# Side-chain chemistry in a minibinder against CcmA

An exposed stretch of protein backbone offers hydrogen bonds, but water already satisfies them. A binder has to replace that water while fitting the mixture of oily, polar and charged side chains nearby. This is the problem posed by a site of strands and loops on the cell shape determination protein CcmA, from Eubacteriales.

Target sequence: MDKKFFQSEKFNDMQNDEIYGYLESSDDLLIRGEINGDVFCRGTVYCSGTITGNIRANQVQLYHSHVTGDITCRKIYTDDVSDVQGFIIAESGSVCCRVGGEITITGTPSLSFNQK

Starting minibinder, 94 residues: HSKEKQRKKKVVEVDLPYVSSDGKKIIKKHFIIPLDIEYDPEKGNLTAKMLIKVKGKNLNIDDAYKVVMEYIKKKLKKAKDKGAKTVEEIVEEL

Predicted structure:
């Protein structure tokens, strides 16, 4: 299985690629093909394909895409036709699609007041 | 021996009105809110850290955060207005 090398450009384009195993990138990923494995991205994953696995990224954007695993990120955006079969953990964003698991919002609100 | 900070964990389950992400419907979402509450009796400071768990689609995360925060803030303020002095009294309002 070939691991794609990622360039420090605006996007690393994974159009129509089929990847098995583990995909790791320190730069943004554009995924339009099929990933059969987990994705770890230090930047943004722009996905319009299928990911059979989990995603860990700073930001995830799903457009007409399908994710079978879980998503862990800071920020997530989806259209209404994508789907995620696992859970989502995020601090902010908008999830318009079906999610099979729980959505856990990890922003840390802190409320303080003085009772004296 | 100085007074120590008081801590108590509480899980709040509540249905709150929520507007779908497309803005067309008002729906109720069931939220599960694990809270980690810390009260400092020397300073009179109360802090609450929370996670927000929810199921379903059409969730604007920032709006859900605001709706839940306003709910919890209202409950904690009510406990303060009633003169709560312990973390146990605070969680009774939740």

All structures and outcomes here are computed predictions, and none has been measured. Each mutant is compared with the parent sequence, meaning the best design up to that point.

## Isoleucine 61 to tyrosine

Q: Does changing isoleucine 61 to tyrosine leave the binder's affinity intact?

A: No, predicted affinity drops sharply. Ile61, in the binder's first helix, rests against target Ser92, Gly93 and Ile105 and shares a backbone hydrogen bond with Gly93. With tyrosine, no reliable bound arrangement emerges, perhaps because the ring is too bulky for this space.

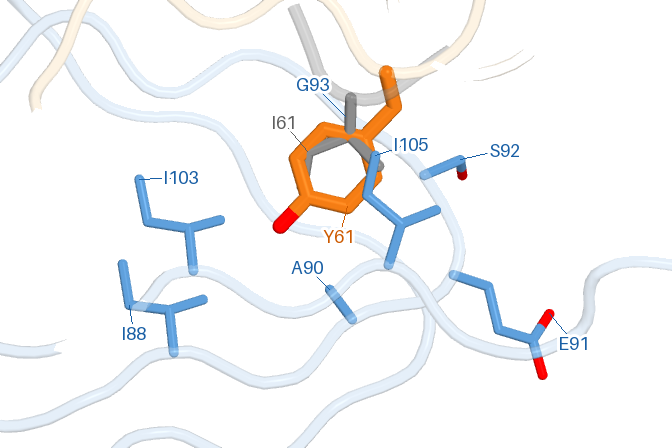
Binder isoleucine 61 (gray) to tyrosine (orange), with target residues in blue, including Ser92, Gly93 and Ile105. Only one of the repeated predictions is pictured each time, with dashes for its possible hydrogen bonds; the discussion ignores those that don't recur across predictions.

## Asparagine 45 to glutamate

Q: Is binding increased, decreased or unchanged by switching asparagine 45 to glutamate?

A: Essentially unchanged in the prediction, so the parent sequence stays. Asn45, on the binder's third strand, only grazes target Phe113 and Asn114, and glutamate grazes just Phe113. The new charge seems to have little to act on.

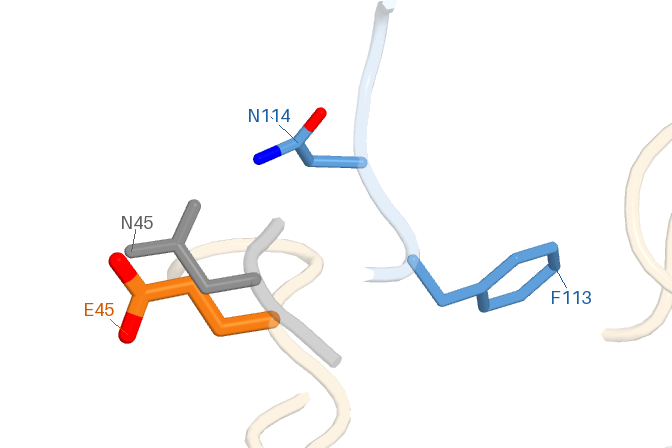
Asparagine 45 to glutamate, beside target Phe113 and Asn114.

## Asparagine 60 to tyrosine

Q: Will changing asparagine 60 to tyrosine let the binder engage the target more strongly?

A: No, modelled binding is weaker. This loop residue trades faint contact with target Gly93 and Ser94 for faint contact with Gly93 and Cys96, which does not explain the loss.

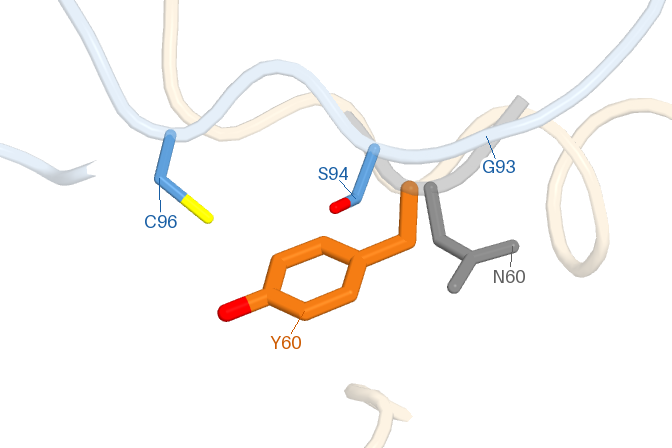
Asparagine 60 to tyrosine, near target Gly93, Ser94 and Cys96.

## Leucine 59 to isoleucine

Q: Would leucine 59 to isoleucine count as an affinity-maturing substitution?

A: Yes, predicted affinity rises, and this mutant becomes the parent sequence. Both loop residues form a backbone hydrogen bond with target Val95 and lie against target Ile103. Elsewhere, binder Met50 gains contact with target Leu111, while binder Lys57 eases off target Cys97. Branching closer to the backbone may seat the loop better.

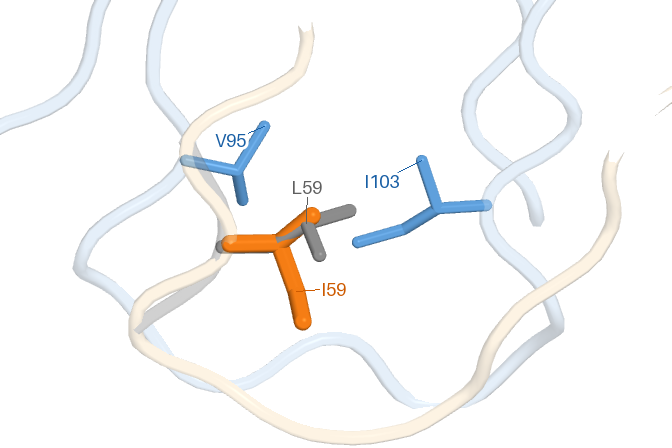
Leucine 59 to isoleucine, with target Val95 and Ile103.

## Methionine 69 to tyrosine

Q: Does the methionine 69 to tyrosine mutant bind less or more avidly than the parent sequence?

A: More avidly, by prediction, and Tyr69 is carried forward. This helix position meets target Leu111 before and after, so the contacts leave the reason open. A rigid ring may cover that leucine better than a flexible chain.

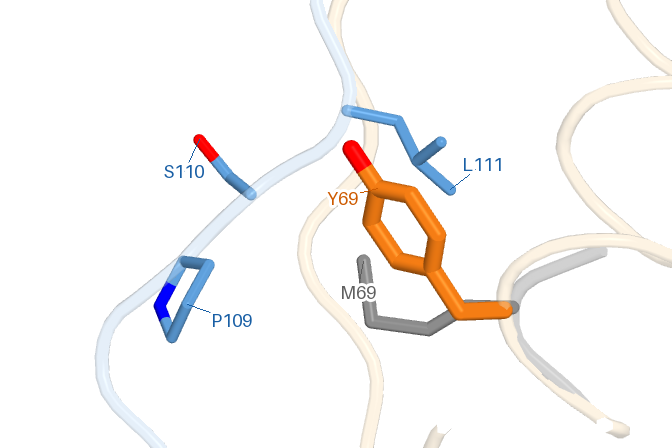
Methionine 69 to tyrosine, beside target Pro109, Ser110 and Leu111.

## Aspartate 62 to glutamate

Q: Does changing aspartate 62 to glutamate leave affinity intact?

A: Yes, predicted affinity is about the same, and the parent sequence stands. Asp62, in the helix, skims target Glu91, Ser92 and Gly93. The longer glutamate reaches Ser92 and hydrogen-bonds to the Gly93 backbone, but these contacts may only repay the cost of displacing water.

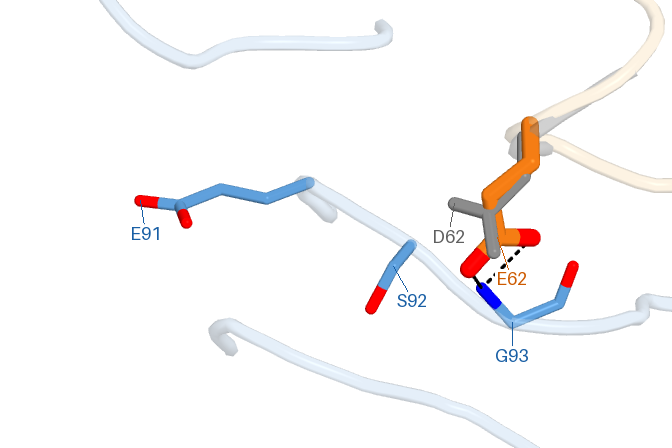
Aspartate 62 to glutamate, near target Glu91, Ser92 and Gly93.

## Lysine 55 to asparagine

Q: How would you classify binding after changing lysine 55 to asparagine: increased, decreased or unchanged?

A: Decreased, in the model. The loop lysine lies along target Glu102, whereas asparagine hardly reaches it or Gly101. Length and positive charge probably suit this acidic neighbor, and new contact between binder Asp62 and target Ser92 does not compensate.

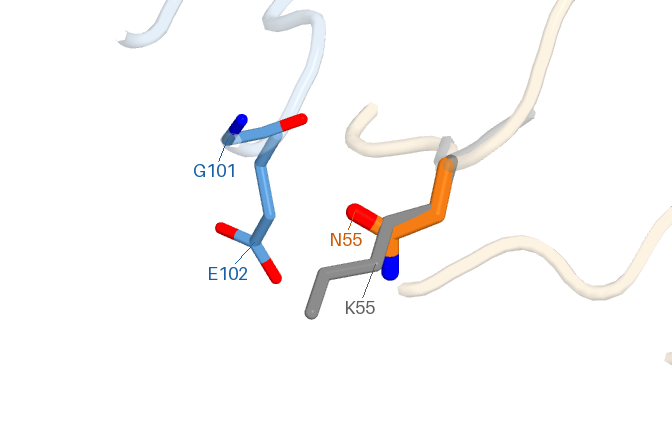
Lysine 55 to asparagine, with target Gly101 and Glu102.

## Lysine 57 to glycine

Q: Will changing lysine 57 to glycine strengthen the binder's hold?

A: No, the predicted hold weakens. Either residue touches the target only lightly, around Val95 and Cys97. However, binder Lys53 loses its salt bridge to target Glu102, binder Lys55 leaves that same glutamate, and binder Ile59 stops packing against target Ile103. Glycine's flexibility may unsettle the loop and its neighbors.

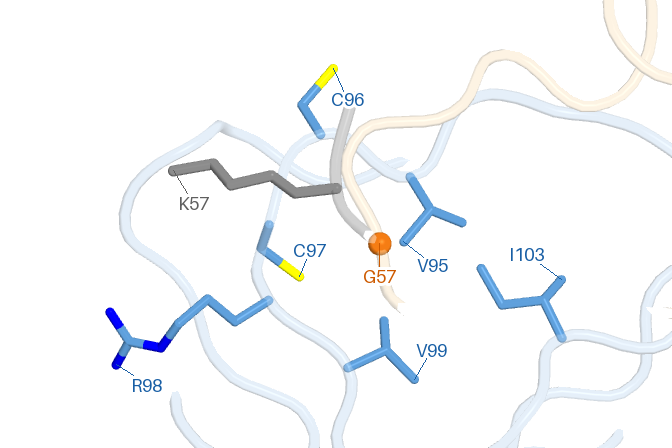
Lysine 57 to glycine, near target Val95, Cys97 and Ile103.

## Glutamate 42 to aspartate and lysine 49 to proline

Q: Would glutamate 42 to aspartate, together with lysine 49 to proline, mature affinity?

A: No, the pair erodes predicted affinity. Loop position 42 has no lasting target contact either way, while strand position 49 loses a light touch on target Ser110. Other losses include binder Thr47's contact with target Ser112 and the salt bridge to target Glu102. Proline lacks a backbone NH and may distort the strand, but neither substitution is tested alone.

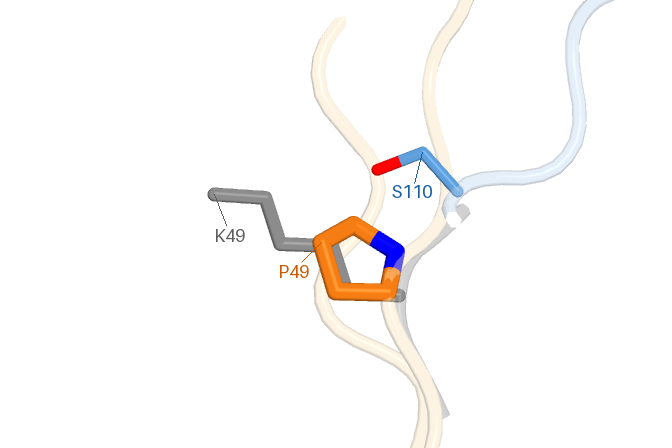
Lysine 49 to proline, beside target Ser110.

## Leucine 51 to glutamine

Q: Can you tell whether the leucine 51 to glutamine mutant binds less or more avidly?

A: Less avidly, as computed. Leu51, on the third strand, leans on target Thr106, while glutamine finds no stable partner. Nonpolar cover for the threonine appears to matter more than the gains elsewhere, which include a backbone hydrogen bond between binder Met50 and target Pro109.

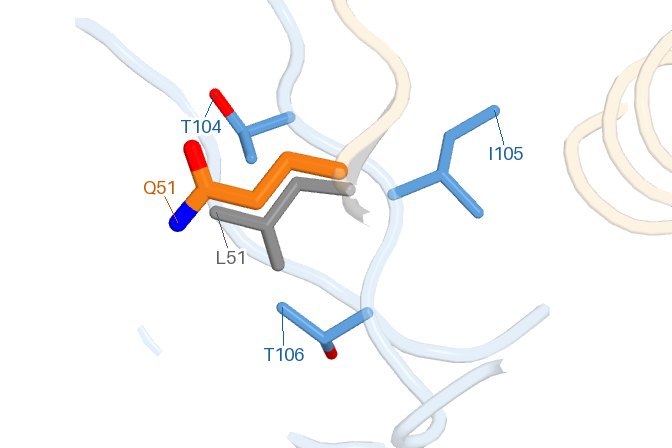
Leucine 51 to glutamine, with target Thr104, Ile105 and Thr106.

## Isoleucine 61 to alanine

Q: Does affinity stay intact on changing isoleucine 61 to alanine?

A: No, predicted affinity falls steeply. Isoleucine fits against target Ser92, Gly93 and Ile105, but the alanine mutant cannot be placed on the target with confidence. A methyl group may supply too little packing, with no polar group to make up for it.

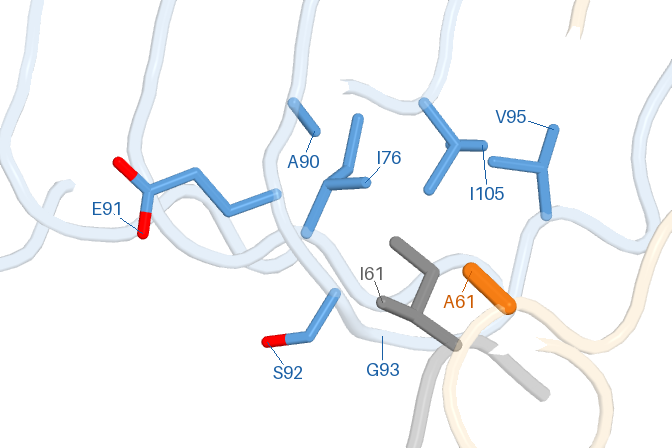
Isoleucine 61 to alanine, near target Ser92, Gly93 and Ile105.

## Isoleucine 32 to tyrosine

Q: Is binding increased, decreased or unchanged by converting isoleucine 32 to tyrosine?

A: Decreased, by prediction. Ile32, on the binder's second strand, merely brushes target Glu102, and tyrosine keeps no consistent contact. So small a difference leaves the result unexplained.

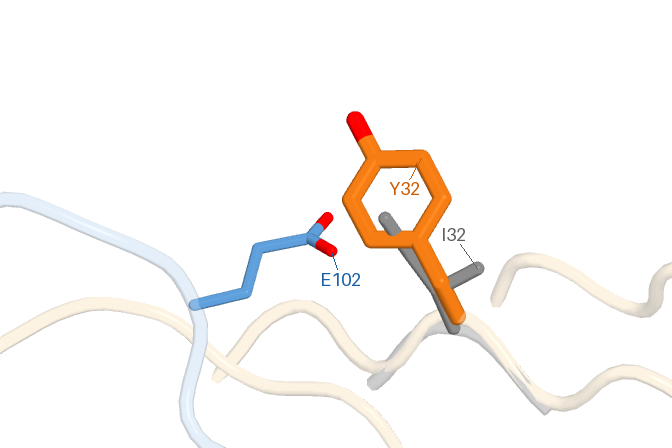
Isoleucine 32 to tyrosine, with target Glu102.

## Valine 54 to serine

Q: Will changing valine 54 to serine let the binder engage more strongly?

A: No, it is expected to engage less strongly. This third-strand position keeps its backbone hydrogen bond with target Ile103 but no longer packs against it. A small hydroxyl is probably a poor partner for that oily side chain.

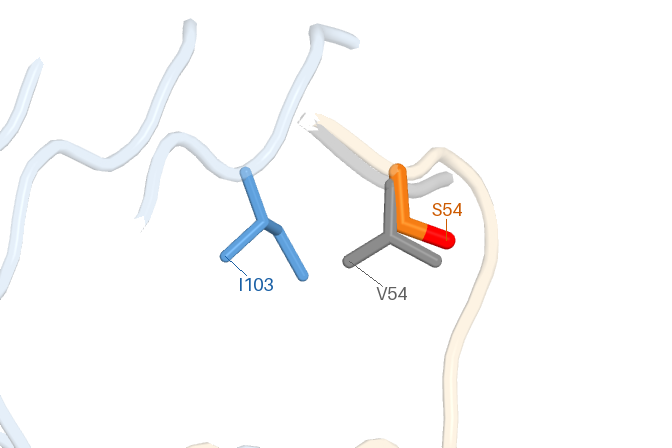
Valine 54 to serine, beside target Ile103.

## Tyrosine 65 to alanine

Q: Would tyrosine 65 to alanine be considered affinity-maturing?

A: Yes, computed affinity improves, and Ala65 joins the parent sequence. Tyr65, in the helix, covers target Pro109, whereas alanine just grazes target Ile105 and Thr108. Binder Tyr69 now settles onto target Thr108 and Pro109, and binder Asp62 onto target Ser92. Removing one ring plausibly makes room for the other, a helical turn away.

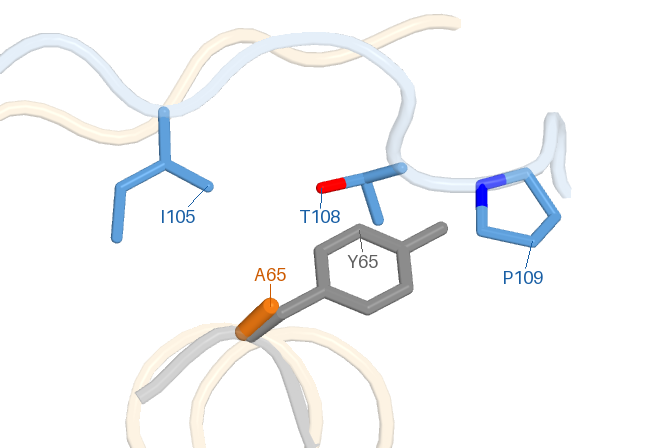
Tyrosine 65 to alanine, near target Ile105, Thr108 and Pro109.

## Leucine 46 to tyrosine and valine 54 to serine

Q: With leucine 46 to tyrosine and valine 54 to serine, does the mutant bind less or more avidly?

A: Far less avidly, in the model. Both strand positions retain their backbone hydrogen bonds, to target Phe113 and Ile103 respectively. Tyr46 still packs against Phe113 and adds target Gln115, while binder Lys77 loses Phe113. Ser54 alone is unfavorable in an earlier parent sequence, so the share due to tyrosine is uncertain.

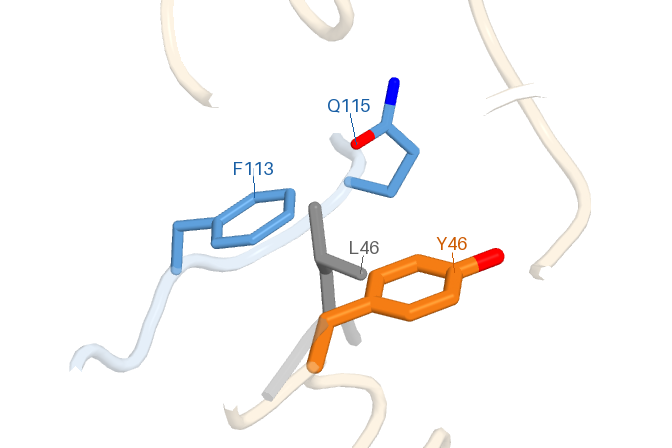
Leucine 46 to tyrosine, with target Phe113 and Gln115.

## Lysine 73 to isoleucine

Q: Does changing lysine 73 to isoleucine preserve affinity?

A: No, predicted affinity drops. From the helix, lysine's long chain spans target Leu111 and Phe113, but isoleucine reaches only Leu111. Binder Tyr69 also loses target Thr108, and binder Lys80 comes near the like charge of target Lys116. Reach seems more useful here than added hydrophobicity.

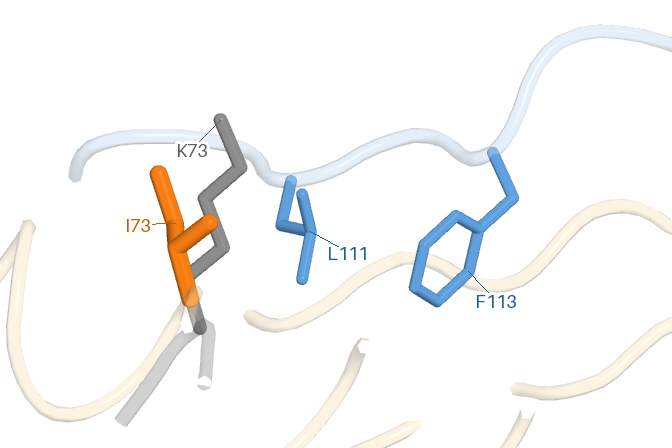
Lysine 73 to isoleucine, beside target Leu111 and Phe113.

## Isoleucine 61 to serine

Q: How would you classify binding after changing isoleucine 61 to serine: increased, decreased or unchanged?

A: About unchanged, as modelled, so Ile61 stays. Serine keeps contact with target Ser92 and Ile105, retains the backbone hydrogen bond with target Gly93, and adds a side-chain hydrogen bond to that backbone. Its hydroxyl may offset lost bulk in a way alanine cannot, although the parent sequence has also gained Ala65 since that comparison.

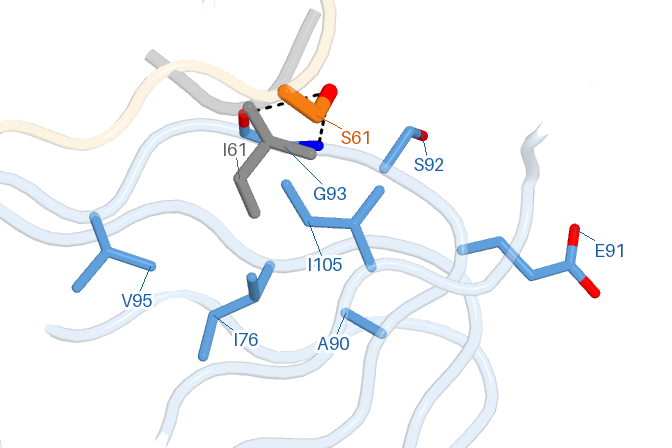
Isoleucine 61 to serine, near target Ser92, Gly93 and Ile105.

## Tyrosine 18 to isoleucine and lysine 80 to leucine

Q: Will tyrosine 18 to isoleucine, combined with lysine 80 to leucine, make the binder engage more strongly?

A: Yes, predicted binding strengthens, and both are kept. Position 18, on the first strand, has no persistent target contact either way. In the helix, Leu80 gives up lysine's hydrogen bond to the backbone of target Asn114, keeps target Phe113 and adds target Gln115. Binder Gly44 gains a backbone hydrogen bond with Gln115, and binder Ser21 and Lys57 meet target Cys96 and Cys97 respectively. Leucine may suit its aromatic neighbor, but neither substitution can be credited separately.

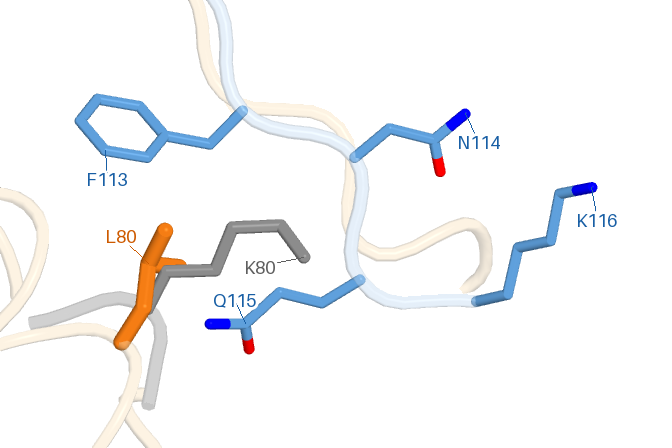
Lysine 80 to leucine, with target Phe113, Asn114, Gln115 and Lys116.

## What this target wants from a binder

The best design carries Ile18, Ile59, Ala65, Tyr69 and Leu80. It is predicted to bind far better than the start, with a confidently modelled interface.

Its sequence: HSKEKQRKKKVVEVDLPIVSSDGKKIIKKHFIIPLDIEYDPEKGNLTAKMLIKVKGKNINIDDAAKVVYEYIKKKLKKALDKGAKTVEEIVEEL

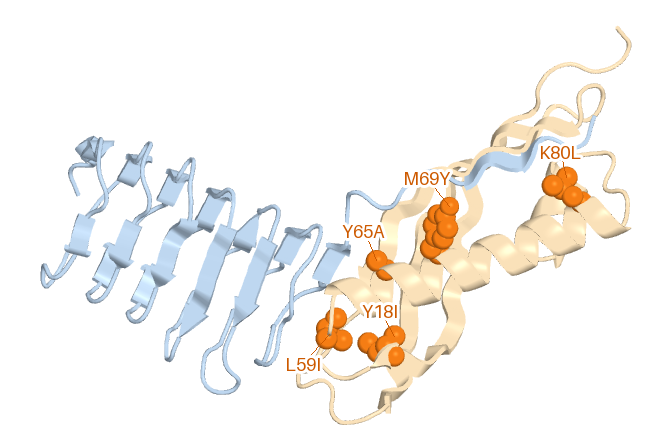
The whole complex, with the target pale blue, the binder pale orange and side chains that differ from the start as orange spheres.

The predictions favor a binder strand whose backbone, at positions 44, 46, 48, 52 and 54, pairs with the target between Ile103 and Gln115. Binder positions 58, 59 and 61 add backbone bonds to target Val95 and Gly93. Aliphatic side chains suit this framework: Leu51 against target Thr106, and Val54 and Ile59 against target Ile103. Lysines at 53 and 55 complement target Glu102.

Along the binder's helix, the favored choices are isoleucine at 61, with serine tolerated alongside Ala65, and a small residue at 65 beside an aromatic one at 69. A long side chain at 73 spans target Leu111 and Phe113. Leu80 also covers that phenylalanine, though it is supported only together with Ile18.

The predictions argue most strongly against tyrosine or alanine at binder position 61. They also disfavor polar replacements at 51 and 54, asparagine at 55, glycine at 57, isoleucine at 73 and tyrosine at 32 or 60. Proline at 49 and tyrosine at 46 deserve caution, although each appears only in a double mutant.